# Designing a minibinder against Flavobacterium thiosulfate sulfurtransferase

The target is thiosulfate sulfurtransferase from Flavobacterium.

Target sequence: MKSKILFSTIFFFTLFFSYAQIKTVEVNAFAKEIKTTQKPQILDVRTPEEFAGGHIDNAANIDWQNENFVKNTEKLDKNKPVYVYCRSGKRSLKASEKLEELGFKKIYNLDGGYLQWNAESTKTAK

Starting binder: SQEMIEYYKMLLRSLRRRLRRFSPALIFHTGQTIFNAKMLKETSSSEFKALFTSNIIKALANIKAVTPLIISILEQIERAEEKLKREKAQQ

All structures and binding effects described here come from computation rather than measurement.

## 1. Q32Y + F35W + L51N

What follows from larger aromatics in the binder's first helix and a polar residue in its second?

Prediction: The modelled interaction is essentially unchanged, so the starting binder remains the working design. Tyr32 moves from the target's Phe12 to Phe11, and Trp35 from its Ser8 to Phe7. Binder positions 51 and 52 release the target's Ile5, which seems dispensable.

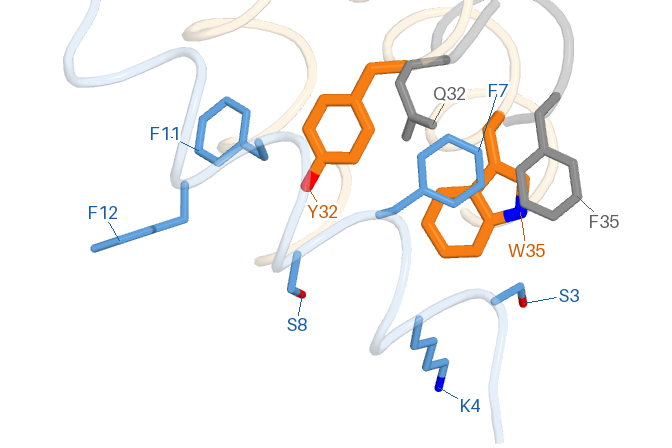
Q32Y and F35W near the target's Phe7, Ser8, Phe11 and Phe12, with old side chains gray, new ones orange and target residues blue. Only one of the repeated predictions is pictured each time, with dashes for its possible hydrogen bonds; the description keeps to bonds found in a majority of the models.

## 2. Y8R + F28Y + N62Q + E78K

How does the binder fare with added positive charge and two enlarged polar or aromatic side chains?

Prediction: The modelled interaction gets stronger, and this variant becomes the working design. Where Tyr8 only grazed the target's Asp111, Arg8 forms a salt bridge. Tyr28 and Gln62 pick up packing against the target's Leu15 and Phe16, while Lys78 makes no lasting contact. Charge pairing and packing may both help.

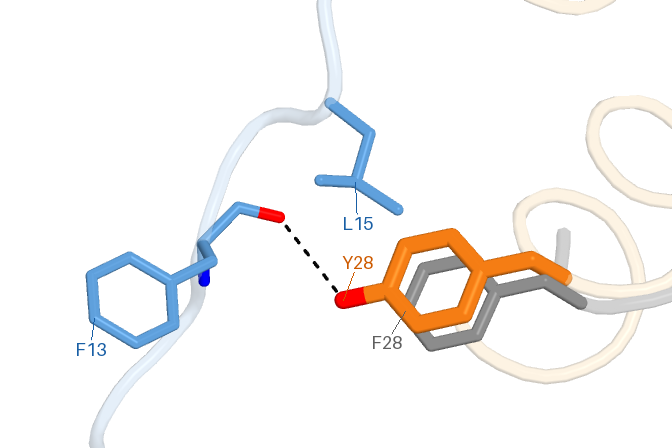
F28Y beside the target's Phe13 and Leu15.

## 3. E3Q + R17K + R21Y + Q62Y

What if three charged residues in the first helix change, along with position 62?

Prediction: A much weaker modelled interaction results, with no reliable pose. In the working design, Glu3, Arg17 and Arg21 pair with the target's Arg87, Glu97 and Glu100, and Gln62 rests on its Phe16. Neutralizing positions 3 and 21 plausibly hurts, though no single substitution can be blamed.

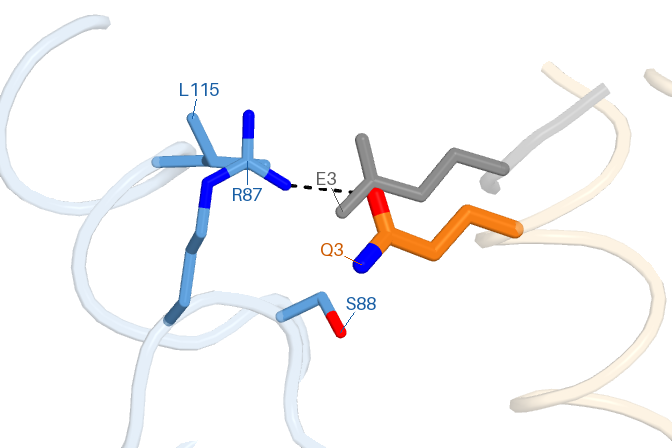
E3Q near the target's Arg87 and Ser88.

## 4. R8Y + N36H + Q62N

What comes of restoring two starting residues and adding histidine late in the first helix?

Prediction: The modelled interaction weakens. Tyr8 gives up the salt bridge to the target's Asp111, the shorter Asn62 leaves its Phe16, and the binder's Tyr28 loses the target's Leu15. His36 finds no stable partner. This suggests that the contacts gained in variant 2 matter.

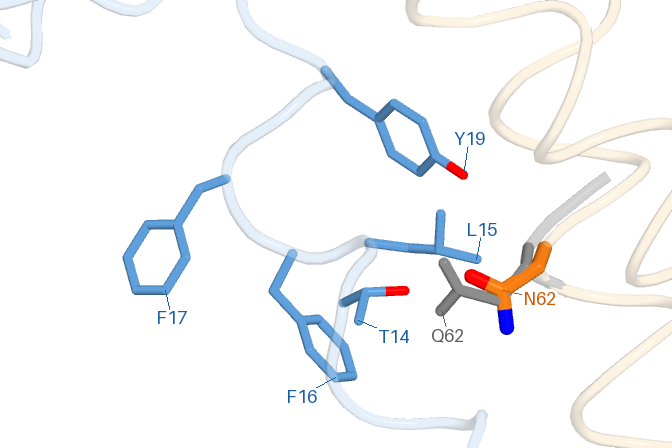
Q62N beside the target's Phe16 and Tyr19.

## 5. Y7N + Q32W + F35H + N55D

How does rearranging aromatic and polar residues across the two helices play out?

Prediction: The modelled interaction gets weaker, and the pose shifts. Tyr7 lay against the target's Gly89, Lys90 and Asp111, whereas Asn7 hydrogen-bonds to its Ser88 instead. Trp32 and Asp55 both leave the target's Phe12, with Trp32 moving to Lys4, and His35 stays unengaged. The new polar bonds apparently cannot replace the lost packing.

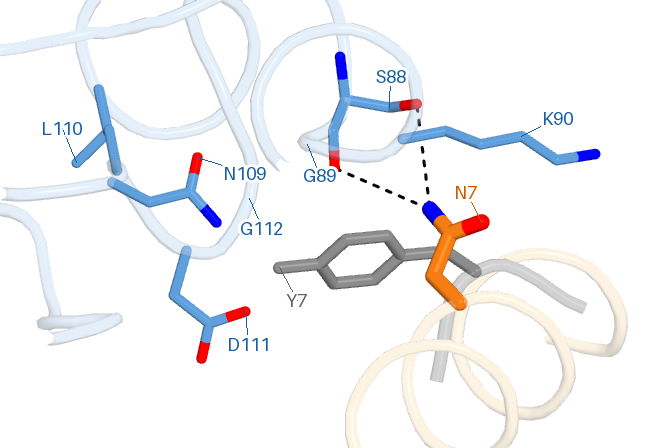
Y7N beside the target's Ser88, Gly89, Lys90 and Asp111.

## 6. E6M + L11M + V66L

What do two methionines in the first helix and a leucine in the second bring?

Prediction: The modelled interaction becomes far weaker. Met11 keeps the target's Thr24 but loses Leu93, Leu66 leaves its Tyr19, and Met6 drops a faint contact with its Lys90. The pose shifts, and the binder's Glu3 separates from the target's Arg87 and Ser88. Side-chain shape probably matters here beyond simple hydrophobicity.

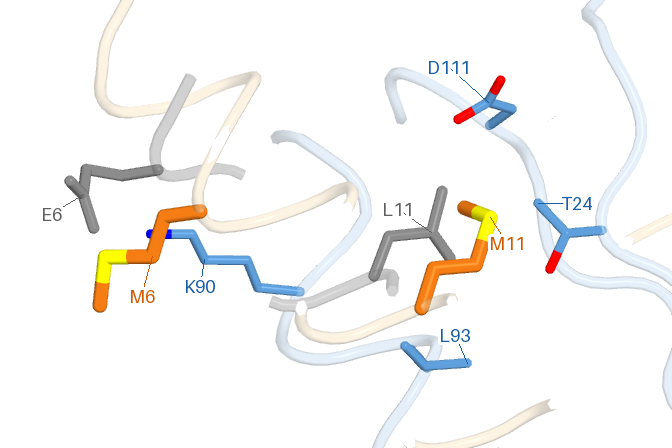
L11M and E6M near the target's Thr24, Lys90 and Leu93.

## 7. Q2E + Y7Q + S14T

How do three polar replacements early in the first helix perform?

Prediction: They leave the modelled interaction much weaker. Gln7 still lies on the target's Gly89 and Lys90, but trades Asp111 for a hydrogen bond to the Ser88 backbone. Thr14 packs against the target's Leu93 and Glu97 without serine's hydrogen bond to Glu97. Glu2 makes no lasting contact, so positions 7 and 14 are the likelier causes.

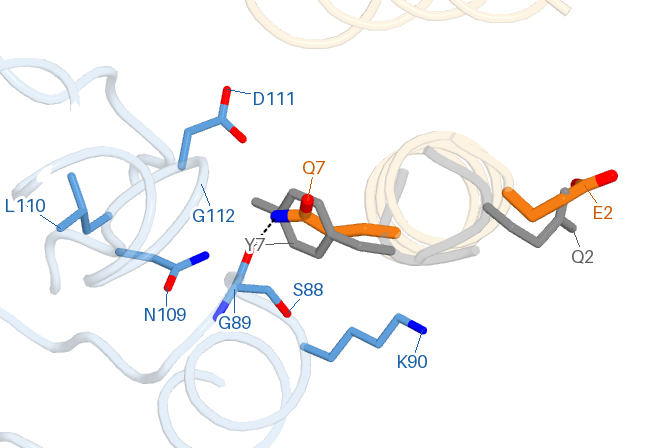
Y7Q and Q2E near the target's Ser88, Gly89, Lys90 and Asp111.

## 8. H29K + Q32F + F35L + K58Y

What is the effect of remodelling the late first helix and position 58 of the second?

Prediction: The modelled interaction holds about level, and the working design stays. Phe32 moves from the target's Phe12 to Phe11, while Tyr58 rests on Phe12 as lysine did. Positions 29 and 35 remain unengaged. As in variant 1, an aromatic at position 32 brings no evident advantage.

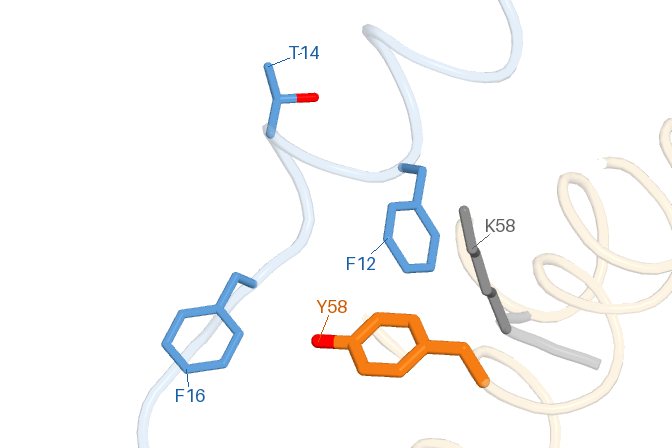
K58Y beside the target's Phe12, Thr14 and Phe16.

## 9. Y7N + F35S + K58Q + S72W

What happens when three smaller polar residues accompany a tryptophan in the second helix?

Prediction: The modelled interaction weakens sharply. Asn7 again exchanges ring packing for hydrogen bonds to the target's Ser88. Gln58 keeps the target's Phe12, and Ser35 has no partner. Trp72 packs on the target's Lys23, but the binder's Gln76 loses its bond to the target's Thr24 backbone, perhaps through crowding.

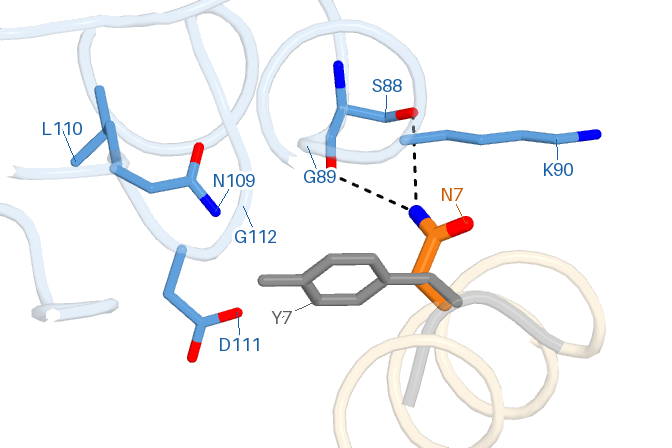
Y7N among the target's Ser88, Gly89, Lys90 and Asp111.

## 10. Y7F + G31L + N36H

What if the first helix loses a hydroxyl and a glycine, and gains a histidine?

Prediction: A stronger modelled interaction makes this variant the working design. Phe7 loses the hydrogen bond to the target's Asp111 but keeps tyrosine's packing and adds Leu93, suggesting that the ring matters more than the hydroxyl. His36 hydrogen-bonds to the target's Ser8, and the binder's Ala25 and Tyr28 gain the target's Tyr19 and Phe11 backbone, respectively. Leu31 has no stable contact but may steady the helix.

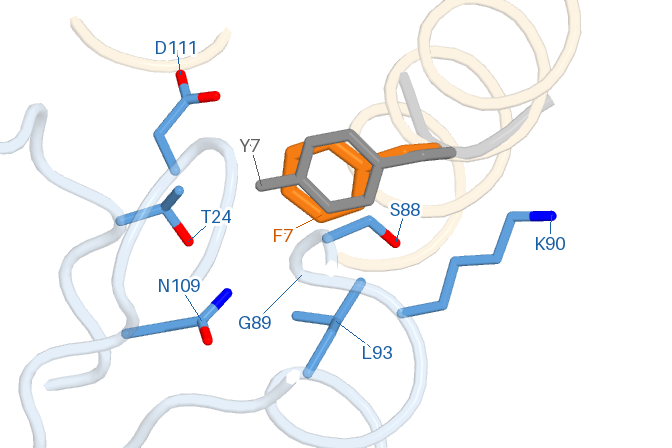
Y7F beside the target's Gly89, Lys90, Leu93 and Asp111.

## 11. R21G + A65E + S72D

How does the binder respond to glycine in its first helix and two acids in its second?

Prediction: The modelled interaction gets weaker. Gly21 cannot make arginine's salt bridge to the target's Glu100 and may loosen the helix. Glu65 and Asp72 only brush the target, as their predecessors did. The binder's Phe7 and Gln76 also lose packing on the target's Asp111 and Lys23.

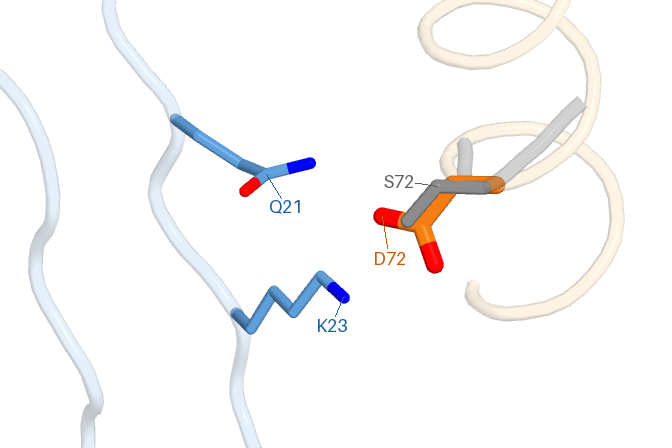
S72D near the target's Gln21 and Lys23.

## 12. S23I + T30I + I34L

What do three aliphatic substitutions along the first helix do?

Prediction: The modelled interaction strengthens, and the variant is carried forward as the working design. None of these positions holds the target before or after, so direct contacts do not explain the gain. Elsewhere, the binder's His29 gains a hydrogen bond to the target's Tyr19, Lys58 moves from the target's Phe12 to Phe16, and His36 loses its bond to the target's Ser8. Better packing within the binder is one possibility.

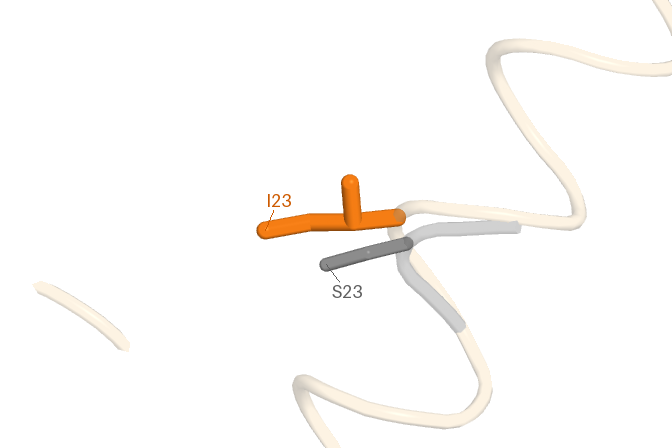
S23I, with no target residue close enough to be drawn.

## 13. E3Y + E6R + E42Y

What follows when three glutamates in the first helix are replaced?

Prediction: The modelled interaction is far weaker, and no dependable pose emerges. In the working design, Glu3 pairs with the target's Arg87 and Glu6 with its Lys90, while Glu42 is unengaged. Removing both acids and placing arginine by this basic patch probably turns attraction into repulsion.

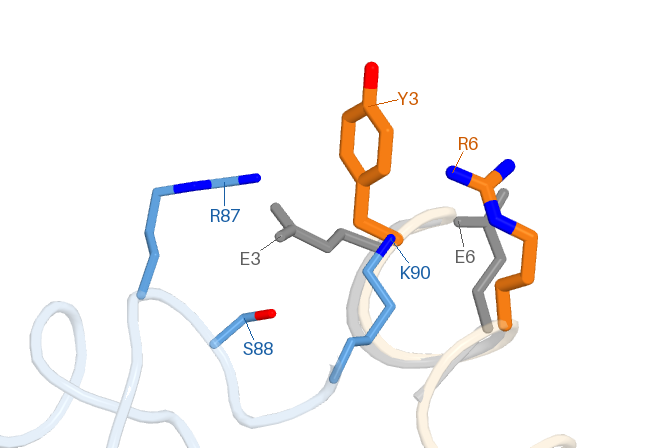
E3Y and E6R, laid onto the working design's pose, near the target's Arg87, Ser88 and Lys90.

## 14. R8K + Y28L + E82K

How do a lysine in each helix and a leucine at position 28 compare?

Prediction: The modelled interaction stays about the same, and the working design is kept. Lys8 preserves the salt bridge to the target's Asp111, so either positive side chain seems to serve. Leu28 exchanges light contacts with the target's Phe13 to Leu15 for packing on Phe17. Position 82 remains unengaged.

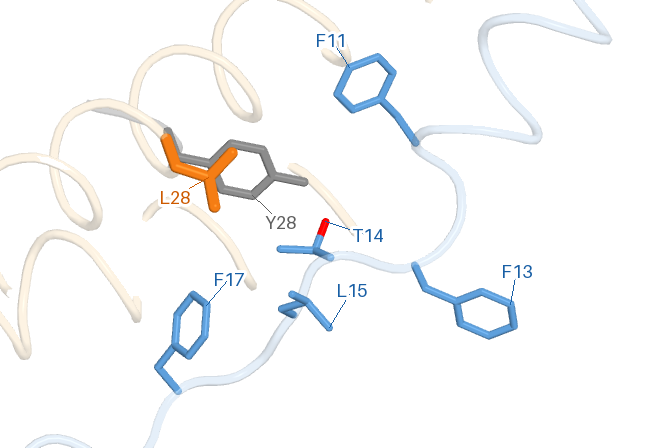
Y28L near the target's Phe13, Thr14, Leu15 and Phe17.

## 15. M4N + M10I + F22L + H29T

What results from four shorter side chains in the first helix?

Prediction: The modelled interaction comes out weaker. Met10 spanned the target's Lys90, Leu93 and Lys94, but the branched Ile10 reaches only Lys90. Leu22 keeps the target's Tyr19, Thr29 loses the hydrogen bond to it, and Asn4 drops methionine's faint contacts. Reduced reach is a plausible cause.

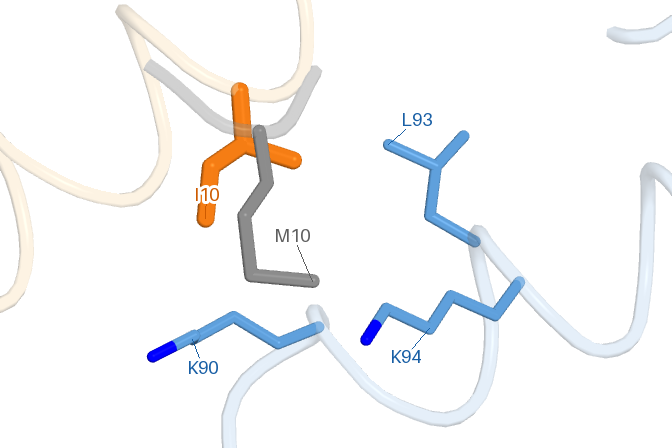
M10I beside the target's Lys90, Leu93 and Lys94.

## 16. E3H + M10I + S14V

How does histidine at position 3 fare alongside two branched residues in the same helix?

Prediction: The modelled interaction gets much weaker, leaving no trustworthy pose. His3 lacks the negative charge that paired with the target's Arg87, and Val14 lacks the hydroxyl that bonded to its Glu97. Ile10 may again fall short. Their separate effects cannot be resolved.

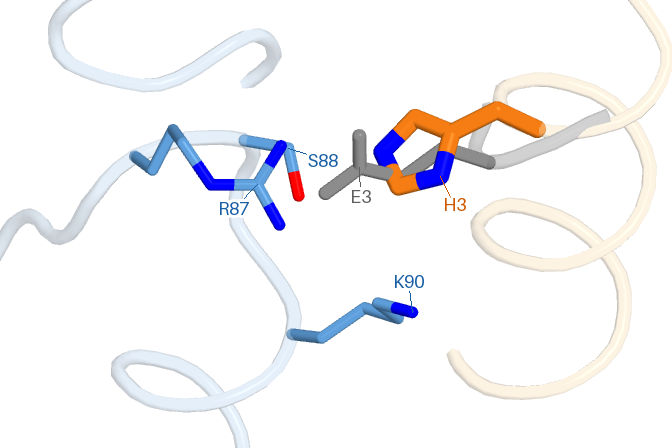
E3H, laid onto the working design's pose, near the target's Arg87, Ser88 and Lys90.

## 17. E3I + F7Q + R17L + K58S

What if three charged residues become neutral and position 7 becomes glutamine?

Prediction: The modelled interaction weakens. Ile3 and Leu17 lose the salt bridges to the target's Arg87 and Glu97, and the binder's Glu6 parts from the target's Lys90. Gln7 leaves the ring's site for the target's Ser88, while Ser58 keeps its Phe16. Lost charge pairing and ring packing probably both contribute.

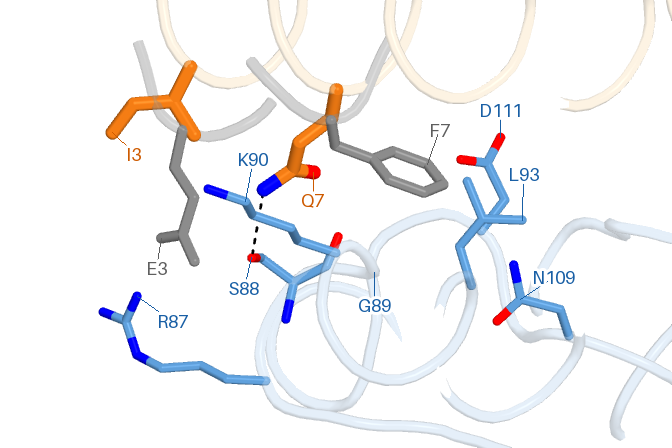
F7Q and E3I near the target's Arg87, Ser88, Gly89, Lys90 and Leu93.

## What this target wants from a binder

The best design is variant 12, whose modelled interaction is far stronger than the starting binder's and whose interface is confidently predicted. It carries Y7F + Y8R + S23I + F28Y + T30I + G31L + I34L + N36H + N62Q + E78K.

Final binder: SQEMIEFRKMLLRSLRRRLRRFIPALIYHILQTLFHAKMLKETSSSEFKALFTSNIIKALAQIKAVTPLIISILEQIKRAEEKLKREKAQQ

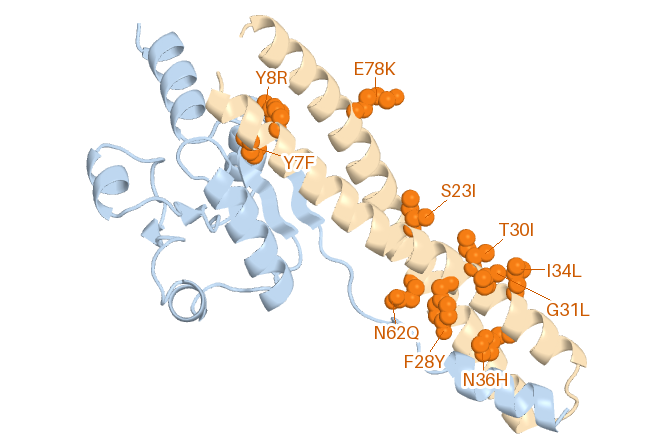
The final complex, with the target pale blue, the binder pale orange and side chains that differ from the start as orange spheres.

Because substitutions always come in groups, these preferences are inferences. The predictions favor a first helix with charges complementary to the target: Glu3 and Glu6 facing the target's Arg87 and Lys90, arginine or lysine at position 8 facing its Asp111, and Arg17, Arg18 and Arg21 facing its Glu97 and Glu100. Among these, they favor an aromatic ring at position 7, with Met10 and Leu11 covering the target's Leu93 and a small Ser14 bonding to its Glu97.

Further along, the binder's Phe22, His29, Gln62, Val66 and Leu69 gather around the target's Tyr19, Gln76 bonds to its Thr24 backbone, and Lys83 pairs with its Glu26 and Asp111. Positions 32, 35 and 51 appear tolerant, and aliphatic residues at 23, 30, 31 and 34 may help indirectly.

The predictions disfavor removing the acid at position 3 or the arginines at 17 and 21, placing a polar amide at 7, and putting β-branched side chains at 10 or 14.